# Edits to a Minibinder against an Acinetobacter Immunity 51 Family Protein

Target, immunity 51 family protein from Acinetobacter (possibly one domain of it): MSIDNFRQTIQPFFWVAHENSYSVCLTELNFKSEIIASRADEGFEGNGYDWAALASTYVDKQLPELVDTIKFDPEADMFCAYSKDAEALRKFIVLFRHALDKTEFMIEIFSYAELD

Starting minibinder, the first template: QRFFSYMSEEAREQLIELIERYASIFYYLAERGGISSEEAIRRFRRFLRRLEDFAEDIEKEEERRRQ

Backbone model:
Amino acid sequence: MSIDNFRQTIQPFFWVAHENSYSVCLTELNFKSEIIASRADEGFEGNGYDWAALASTYVDKQLPELVDTIKFDPEADMFCAYSKDAEALRKFIVLFRHALDKTEFMIEIFSYAELD
Amino acid sequence: QRFFSYMSEEAREQLIELIERYASIFYYLAERGGISSEEAIRRFRRFLRRLEDFAEDIEKEEERRRQ
């Protein structure tokens, strides 16, 4: 898969290469917001920290082999996942992005996310 | 005085990674569609706080090693 095709496939997430690592980020936090909104009454606002809670839970349940490889570094206005292992990060974001199209599945995944 | 000579190899790598990630992500955002002056300042202030937190962690490690 070409880099341009990869970057289109993961939209609206974007990929940034650093000198010694890679990041994948999201600033359009209204994307698929209905998933996080399933727990809005518990205080989840759809900010970058909530997105990190969803993503880390997805990794725990669906990609446990990547738990120690993929790190999260969110801000209120930006979700971010990063790794020194580009292939691991690509695998994560391709699968996570495709999973986000399955709203009910991802609502169930999010139901396991940690409160607070 | 050389700041890096007082840090572990792991701490030096973490600091460099933090700086590289900030710069690359900021550059990407600026090139993609621009960012407002308020957004740029907000992101820069947040970066400064992360550097301050990192410095505090180093100070705590130094105090622990003196026990």

Every structure and every binding effect below is computed, not measured, and should be read as a prediction.

## Trial 1: Arg21Ser, Ile25Pro and Arg50Ser

The edits Arg21Ser, Ile25Pro and Arg50Ser go into the template together, and the variant ranks far lower. In the template, helix 1 carries Arg21, which forms a salt bridge with the target's Asp73 and a hydrogen bond with its Ser23, and Ile25, which sits against the target's Val16, His18, Cys25 and Met78. Arg50, on helix 2, also pairs with Asp73. The model finds no reliable placement for the variant. Proline commonly disrupts helices, and serine cannot replace arginine's charge, so either could contribute; the trial does not separate them. The template stays.

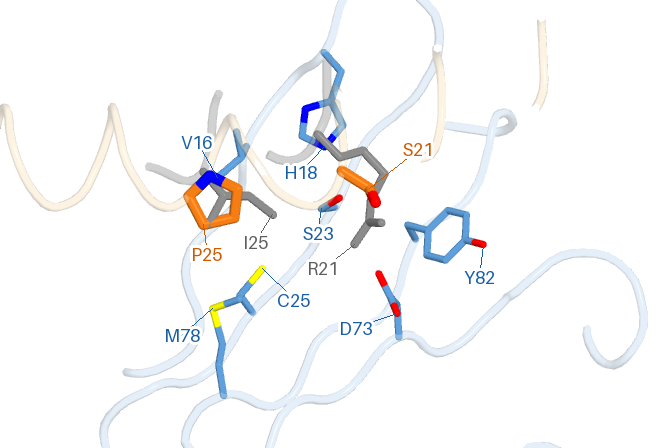
Close-up of Arg21Ser and Ile25Pro laid onto the earlier design's pose, old side chains gray, new ones orange, and target residues Val16, His18, Ser23, Cys25, Asp73, Met78 and Tyr82 blue. Only one of the repeated predictions is pictured each time, with dashes for its possible hydrogen bonds; a bond that most other predictions lack is treated as absent in the text.

## Trial 2: Arg21Leu, Ile25Asn and Arg32Trp

With Arg21Leu, Ile25Asn and Arg32Trp, the design is much less likely to bind, by the model. All three positions lie on helix 1. Arg21 and Ile25 hold the contacts described above, while Arg32 rests on the target's Phe14 and hydrogen-bonds to Thr27. Once again the predicted complex loses its dependable arrangement. A likely factor is polarity: Leu21 cannot pair with Asp73, and Asn25 puts a polar group among largely nonpolar neighbors. The share owed to Trp32 is unknown, and the template is unchanged.

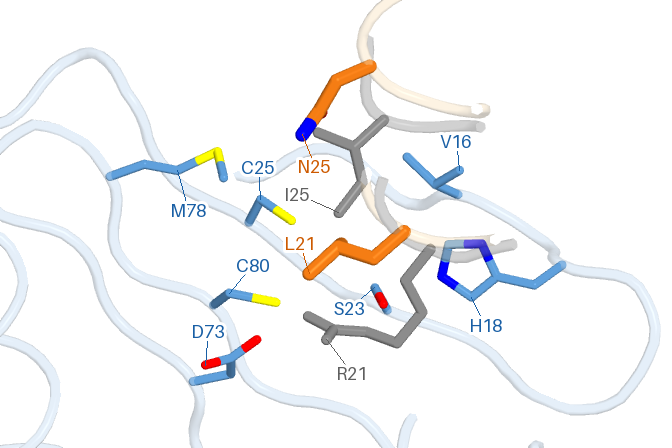
Arg21Leu and Ile25Asn laid onto the earlier design's pose, with target residues Val16, His18, Ser23, Cys25, Asp73, Met78 and Cys80.

## Trial 3: Glu17Asp, Ile25Tyr and Tyr28Arg

Glu17Asp, Ile25Tyr and Tyr28Arg are tried as a set on helix 1, and predicted binding is far weaker. In the template, Glu17 lies against the target's Tyr82, Ile25 fills its mostly nonpolar site, and Tyr28 covers the target's Phe14 and Val16. None of these contacts can be confirmed in the variant, whose pose is uncertain. Arg28 replaces an aromatic ring with a charge beside two nonpolar residues, and Tyr25 is bulkier than isoleucine; both are plausible liabilities, neither proven. The template is kept.

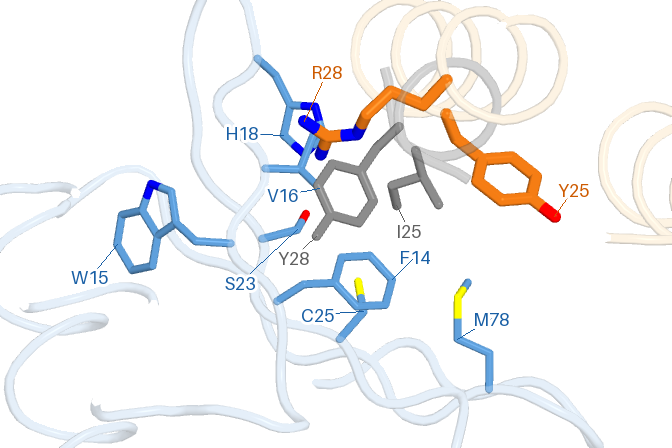
Ile25Tyr and Tyr28Arg laid onto the earlier design's pose, with target residues Phe14, Trp15, Val16, His18, Ser23, Cys25 and Met78.

## Trial 4: Glu39Gln

The single edit Glu39Gln is superior by the score and becomes the new template. Glu39, on helix 2, has no lasting contact with the target; Gln39 makes only a marginal one, with Asp77. Nearby, Arg46 gains a salt bridge with Asp73 and a hydrogen bond to the backbone of Pro74, while its bridge to Asp77, that of Arg43 to Asp77, and Arg32's hydrogen bond to Thr27 disappear. Removing a negative charge near the target's acidic Asp77 probably eases repulsion.

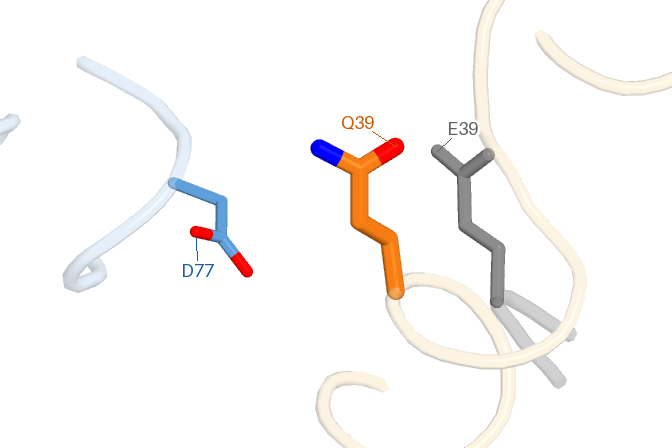
Glu39Gln, with target residue Asp77.

## Trial 5: Leu18Arg

Leu18Arg, again a lone edit, ranks lower than the template. Leu18 is on helix 1 and does not touch the target steadily. Arg18 does: it forms salt bridges with the target's Asp73 and Glu75. Yet Arg46 gives up Asp73 and the Pro74 backbone for Asp77, Arg43 loses Glu75, and Arg32 comes near the target's like-charged Arg7. The new arginine may simply compete for acids that the binder already engages. The edit is dropped.

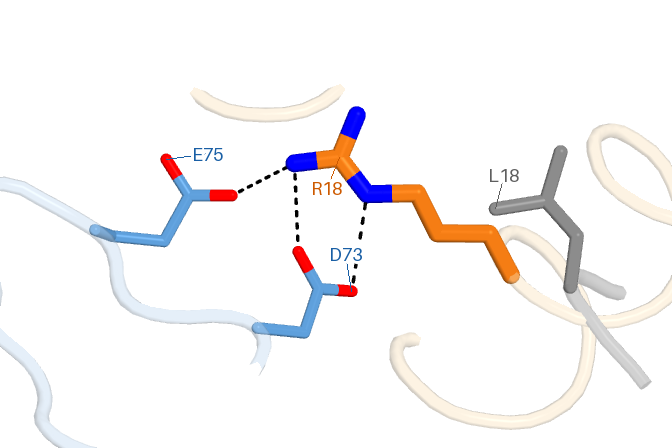
Leu18Arg, with target residues Asp73 and Glu75.

## Trial 6: Tyr22His and Arg46Ala

Tyr22His on helix 1 and Arg46Ala on helix 2 together are predicted to diminish binding. Tyr22 has no lasting target contact, and His22 gains a hydrogen bond with Asp73. Arg46, by contrast, bridges both Asp73 and Glu75 and hydrogen-bonds to the Pro74 backbone; Ala46 keeps only a touch on Glu75. Losing that positive charge against an acidic patch is the likelier cost, though the pairing prevents a firm assignment. The template stands.

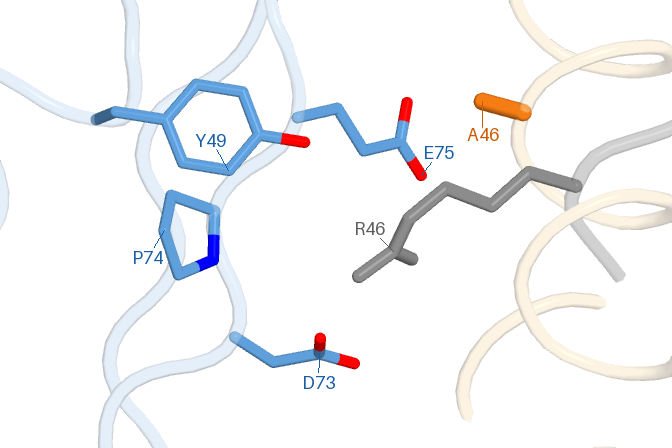
Arg46Ala, with target residues Tyr49, Asp73, Pro74 and Glu75.

## Trial 7: Ser24Leu and Ile25Leu

Two neighbors on helix 1 change, Ser24Leu and Ile25Leu, and the result is far inferior by the score. Ser24 hydrogen-bonds to the target's His18 and rests against it; Ile25 occupies the site formed by Val16, His18, Cys25 and Met78. The variant has no trustworthy modelled pose. Leu24 cannot supply the side-chain hydrogen bond, which may matter. Leu25 stays nonpolar but has a different shape, and its separate effect is unresolved. Neither edit is carried forward.

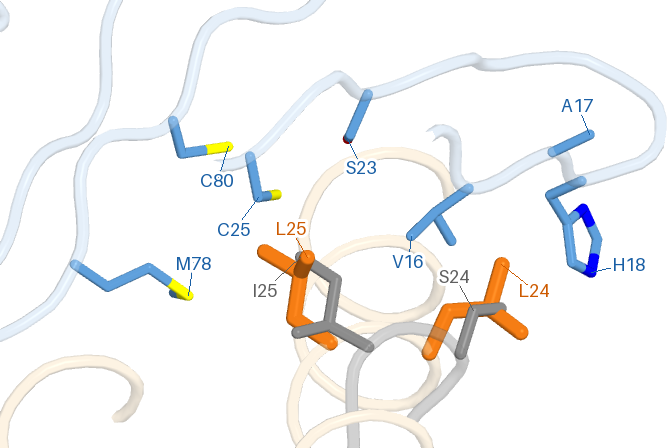
Ser24Leu and Ile25Leu, with target residues Val16, Ala17, His18, Ser23, Cys25, Met78 and Cys80.

## Trial 8: Gln14Phe and Gly34Met

Gln14Phe on helix 1 and Gly34Met in the loop between the helices give a design that is more likely to bind, by the model, and both enter the template. The binder's residue 14 lacks a steady target contact before and after. Gly34 only grazes the target's Thr27, whereas Met34 lies against the target's Phe14. Glu17 also gains a salt bridge with Lys84, and Arg21 keeps its bridge to Asp73 but packs less closely there. Met34's added nonpolar contact is a reasonable explanation, but the contribution of the binder's Phe14 is not isolated.

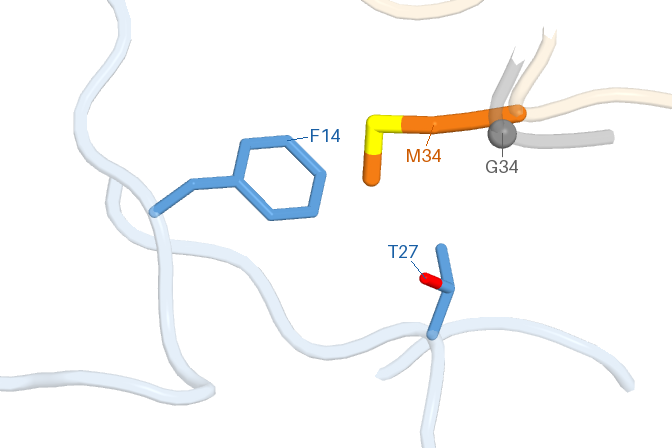
Gly34Met, with target residues Phe14 and Thr27.

## Trial 9: Glu20Asp, Ile25Thr and Arg43Met

Glu20Asp, Ile25Thr and Arg43Met together rank far below the template. On helix 1, Glu20 contacts the target's Glu19 and hydrogen-bonds to Asn20, while Ile25 fills its usual site. On helix 2, Arg43 pairs with Glu75 and lies against Met78. The model cannot settle on a pose for the variant. Met43 lacks the charge to pair with Glu75, and Thr25 is smaller and more polar than isoleucine; either may contribute. The template is retained.

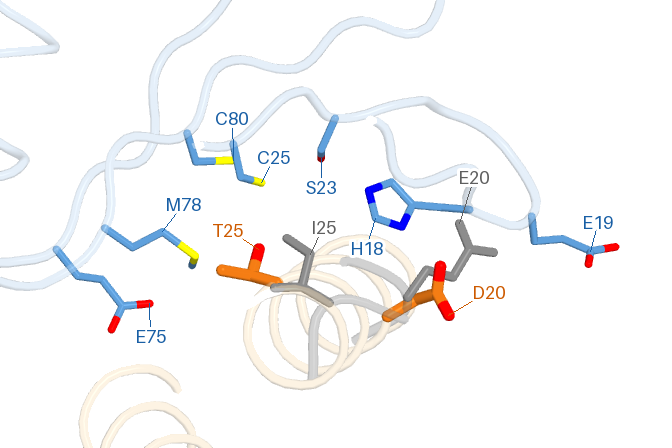
Glu20Asp and Ile25Thr laid onto the earlier design's pose, with target residues His18, Glu19, Ser23, Cys25, Glu75, Met78 and Cys80.

## Trial 10: Glu20Asp, Arg21Ala and Arg46Leu

For Glu20Asp, Arg21Ala and Arg46Leu in combination, predicted binding is much weaker. Arg21 touches the target's His18 and Tyr82 and bridges Asp73; Arg46 bridges Asp73 and Glu75. The variant removes both positive charges, and its placement on the target becomes unreliable. Loss of charge pairing with the acidic residues is the simplest inference, while the effect of Asp20 remains hidden within the set. Nothing is carried forward.

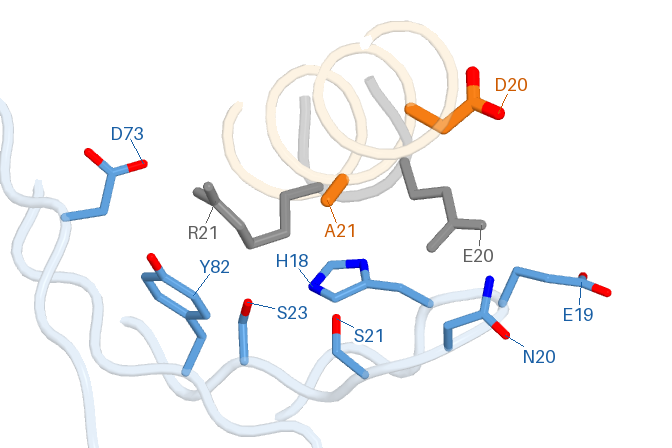
Glu20Asp and Arg21Ala laid onto the earlier design's pose, with target residues His18, Glu19, Asn20, Ser21, Ser23, Asp73 and Tyr82.

## Trial 11: Leu29Phe and Arg42Met

Leu29Phe on helix 1 and Arg42Met on helix 2 make the design far less likely to bind, by the model. Leu29 rests on the target's Phe14; Phe29 reaches Phe14, Thr27 and Met78. Arg42 has a salt bridge with Asp77 that Met42 cannot form. Elsewhere, Met34 loses Phe14 and Ile25 loses Cys25. The larger ring may displace these neighbors, but the lost charge pair is an equally open explanation here. The template remains.

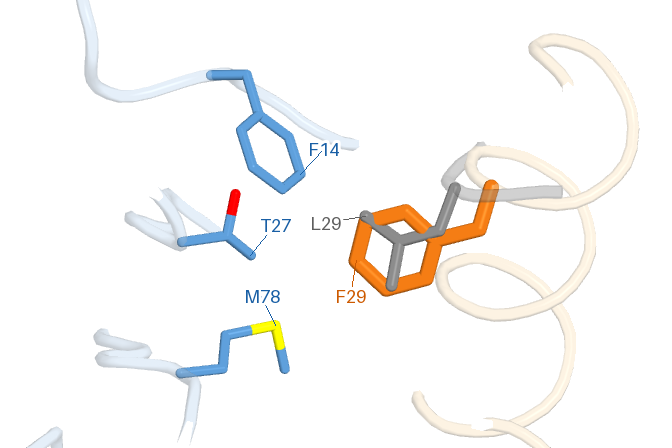
Leu29Phe, with target residues Phe14, Thr27 and Met78.

## Trial 12: Glu20Asp, Gln39Glu and Arg43Lys

Glu20Asp, Gln39Glu and Arg43Lys are predicted as a set to boost binding, and all three join the template. Asp20 contacts the target's His18 and Glu19 and hydrogen-bonds to the Glu19 backbone, in place of Glu20's hydrogen bonds at Asn20. Lys43 preserves the salt bridge with Glu75, consistent with its retained positive charge, but gives up Met78. Glu39 returns to the starting residue, close to the like-charged Asp77, and Glu13 loses Lys84. These mixed contacts do not show which edit helps.

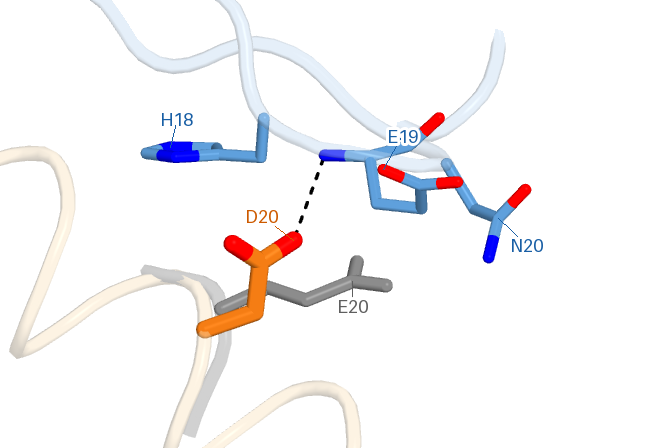
Glu20Asp, with target residues His18, Glu19 and Asn20.

## Trial 13: Tyr22His, Ser24Asp and Arg32Gln

Tyr22His, Ser24Asp and Arg32Gln, all on helix 1, form a variant that is inferior by the score. His22 gains a hydrogen bond with the target's Glu75, Asp24 keeps Ser24's contacts with His18, and residue 32 lacks a steady contact in either form. Lys43 even adds a bridge to Asp77. Against this, Asp20 loses His18 and the Glu19 backbone. Repulsion between Asp20 and the new Asp24, nearby on the same helix, could be responsible. The template does not change.

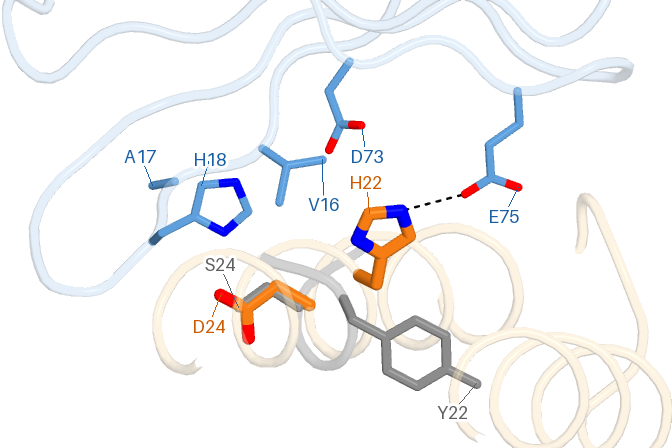
Tyr22His and Ser24Asp, with target residues Val16, Ala17, His18, Asp73 and Glu75.

## Trial 14: Ser24Asp and Phe47Val

Ser24Asp on helix 1 and Phe47Val on helix 2 leave the variant ranked far lower. Asp24 again holds His18 as serine does, and residue 47 has no steady target contact either way. Tyr22 gains contacts with Asp73, but Asp20 loses His18 and the Glu19 backbone, and Arg42 loses Asp77. Since Phe47 is large and nonpolar, trimming it to valine might weaken the binder's own packing; the contacts alone cannot confirm this. Both edits are set aside.

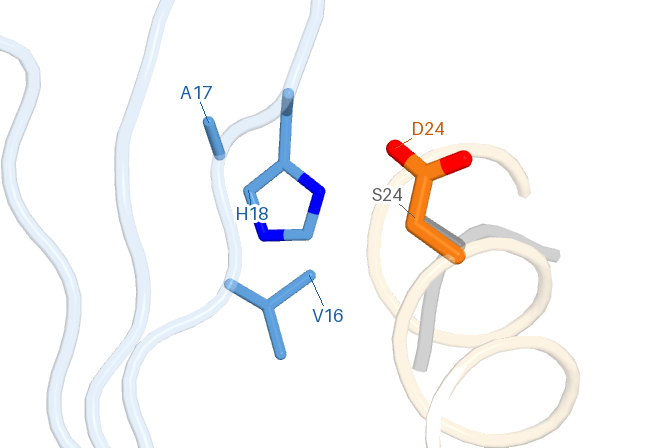
Ser24Asp, with target residues Val16, Ala17 and His18.

## Trial 15: Ser24Asp and Glu31Gly

With Ser24Asp and Glu31Gly, both on helix 1, predicted binding is weaker. Asp24 retains the His18 contacts, and residue 31 does not steadily meet the target before or after. Glu13 gains a salt bridge with Lys84, while Asp20 loses its contact with His18. Glycine tends to loosen helices, so Gly31 may cost some stability, but Asp24 could equally be involved. The template holds.

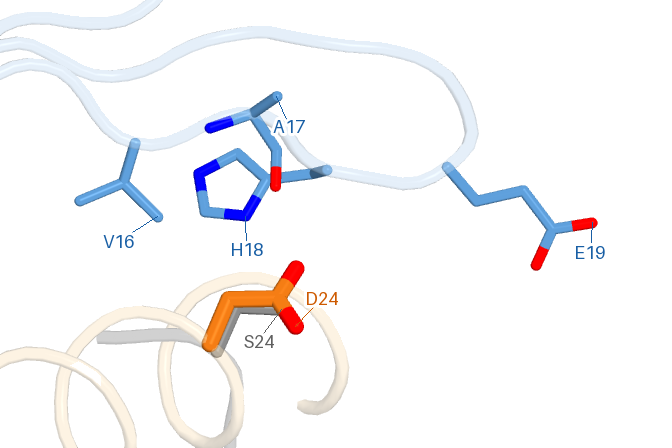
Ser24Asp, with target residues Val16, Ala17, His18 and Glu19.

## Trial 16: Leu29Phe

Leu29Phe, now alone, ranks far lower than the template. Phe29 extends from the target's Phe14 to Thr27 and Met78, yet Met34 loses its place against Phe14. The extra contacts therefore do not bring a better prediction. Crowding by the bulkier aromatic ring is a plausible reason. Because no other edit is present, the decline belongs to this substitution, and leucine stays.

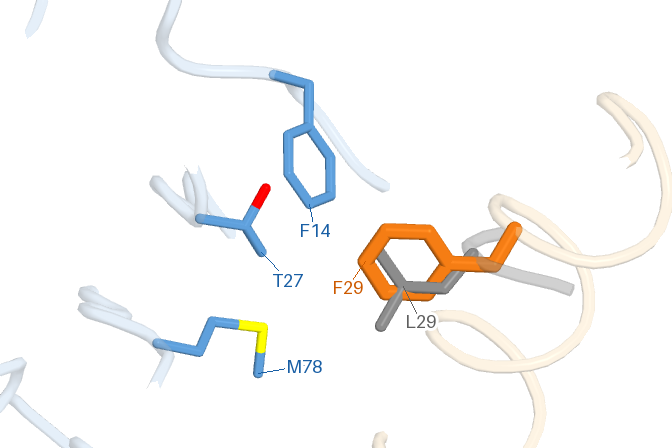
Leu29Phe, with target residues Phe14, Thr27 and Met78.

## Final design

The best design overall is the template set in Trial 12. It ranks far higher than the starting design and differs from it by Gln14Phe, Glu20Asp, Gly34Met and Arg43Lys; residue 39 is glutamate in both.

Final minibinder: QRFFSYMSEEAREFLIELIDRYASIFYYLAERGMISSEEAIRKFRRFLRRLEDFAEDIEKEEERRRQ

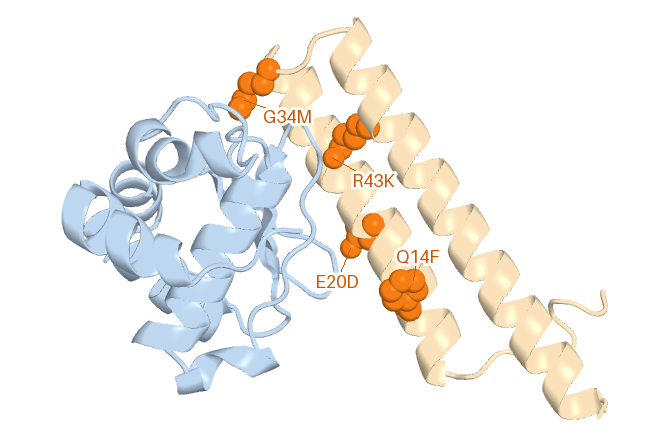
The whole final complex, target pale blue and binder pale orange, with side chains that differ from the start shown as orange spheres.

## What this target wants from a binder

The predictions favor a nonpolar strip on helix 1 facing the target's Phe14, Val16, Cys25 and Met78. Ile25 is its center: proline, asparagine, tyrosine, leucine and threonine all appear there in far weaker variants, though never alone. Leu29 has the clearest support, since phenylalanine fails by itself. Tyr28 and Met34 complete the strip around Phe14, with evidence only from combined edits.

Around this strip, the target's Asp73, Glu75 and Asp77 favor positive side chains. Arg21, Arg42, Arg46 and Arg50 are best kept, and position 43 appears to accept lysine as well as arginine. Still, more charge is not automatically better, as Leu18Arg shows.

Near His18 and Glu19, small polar residues fit: Ser24, with Asp20 tolerated in the final design. Aspartate at 24 keeps its contacts but appears only in weaker variants. Position 39 remains unsettled, because glutamine helps alone and glutamate returns within a favorable set.

The predictions advise against breaking helix 1, placing polar or oversized groups in the nonpolar strip, removing the arginines, or judging an edit only by the contacts it adds.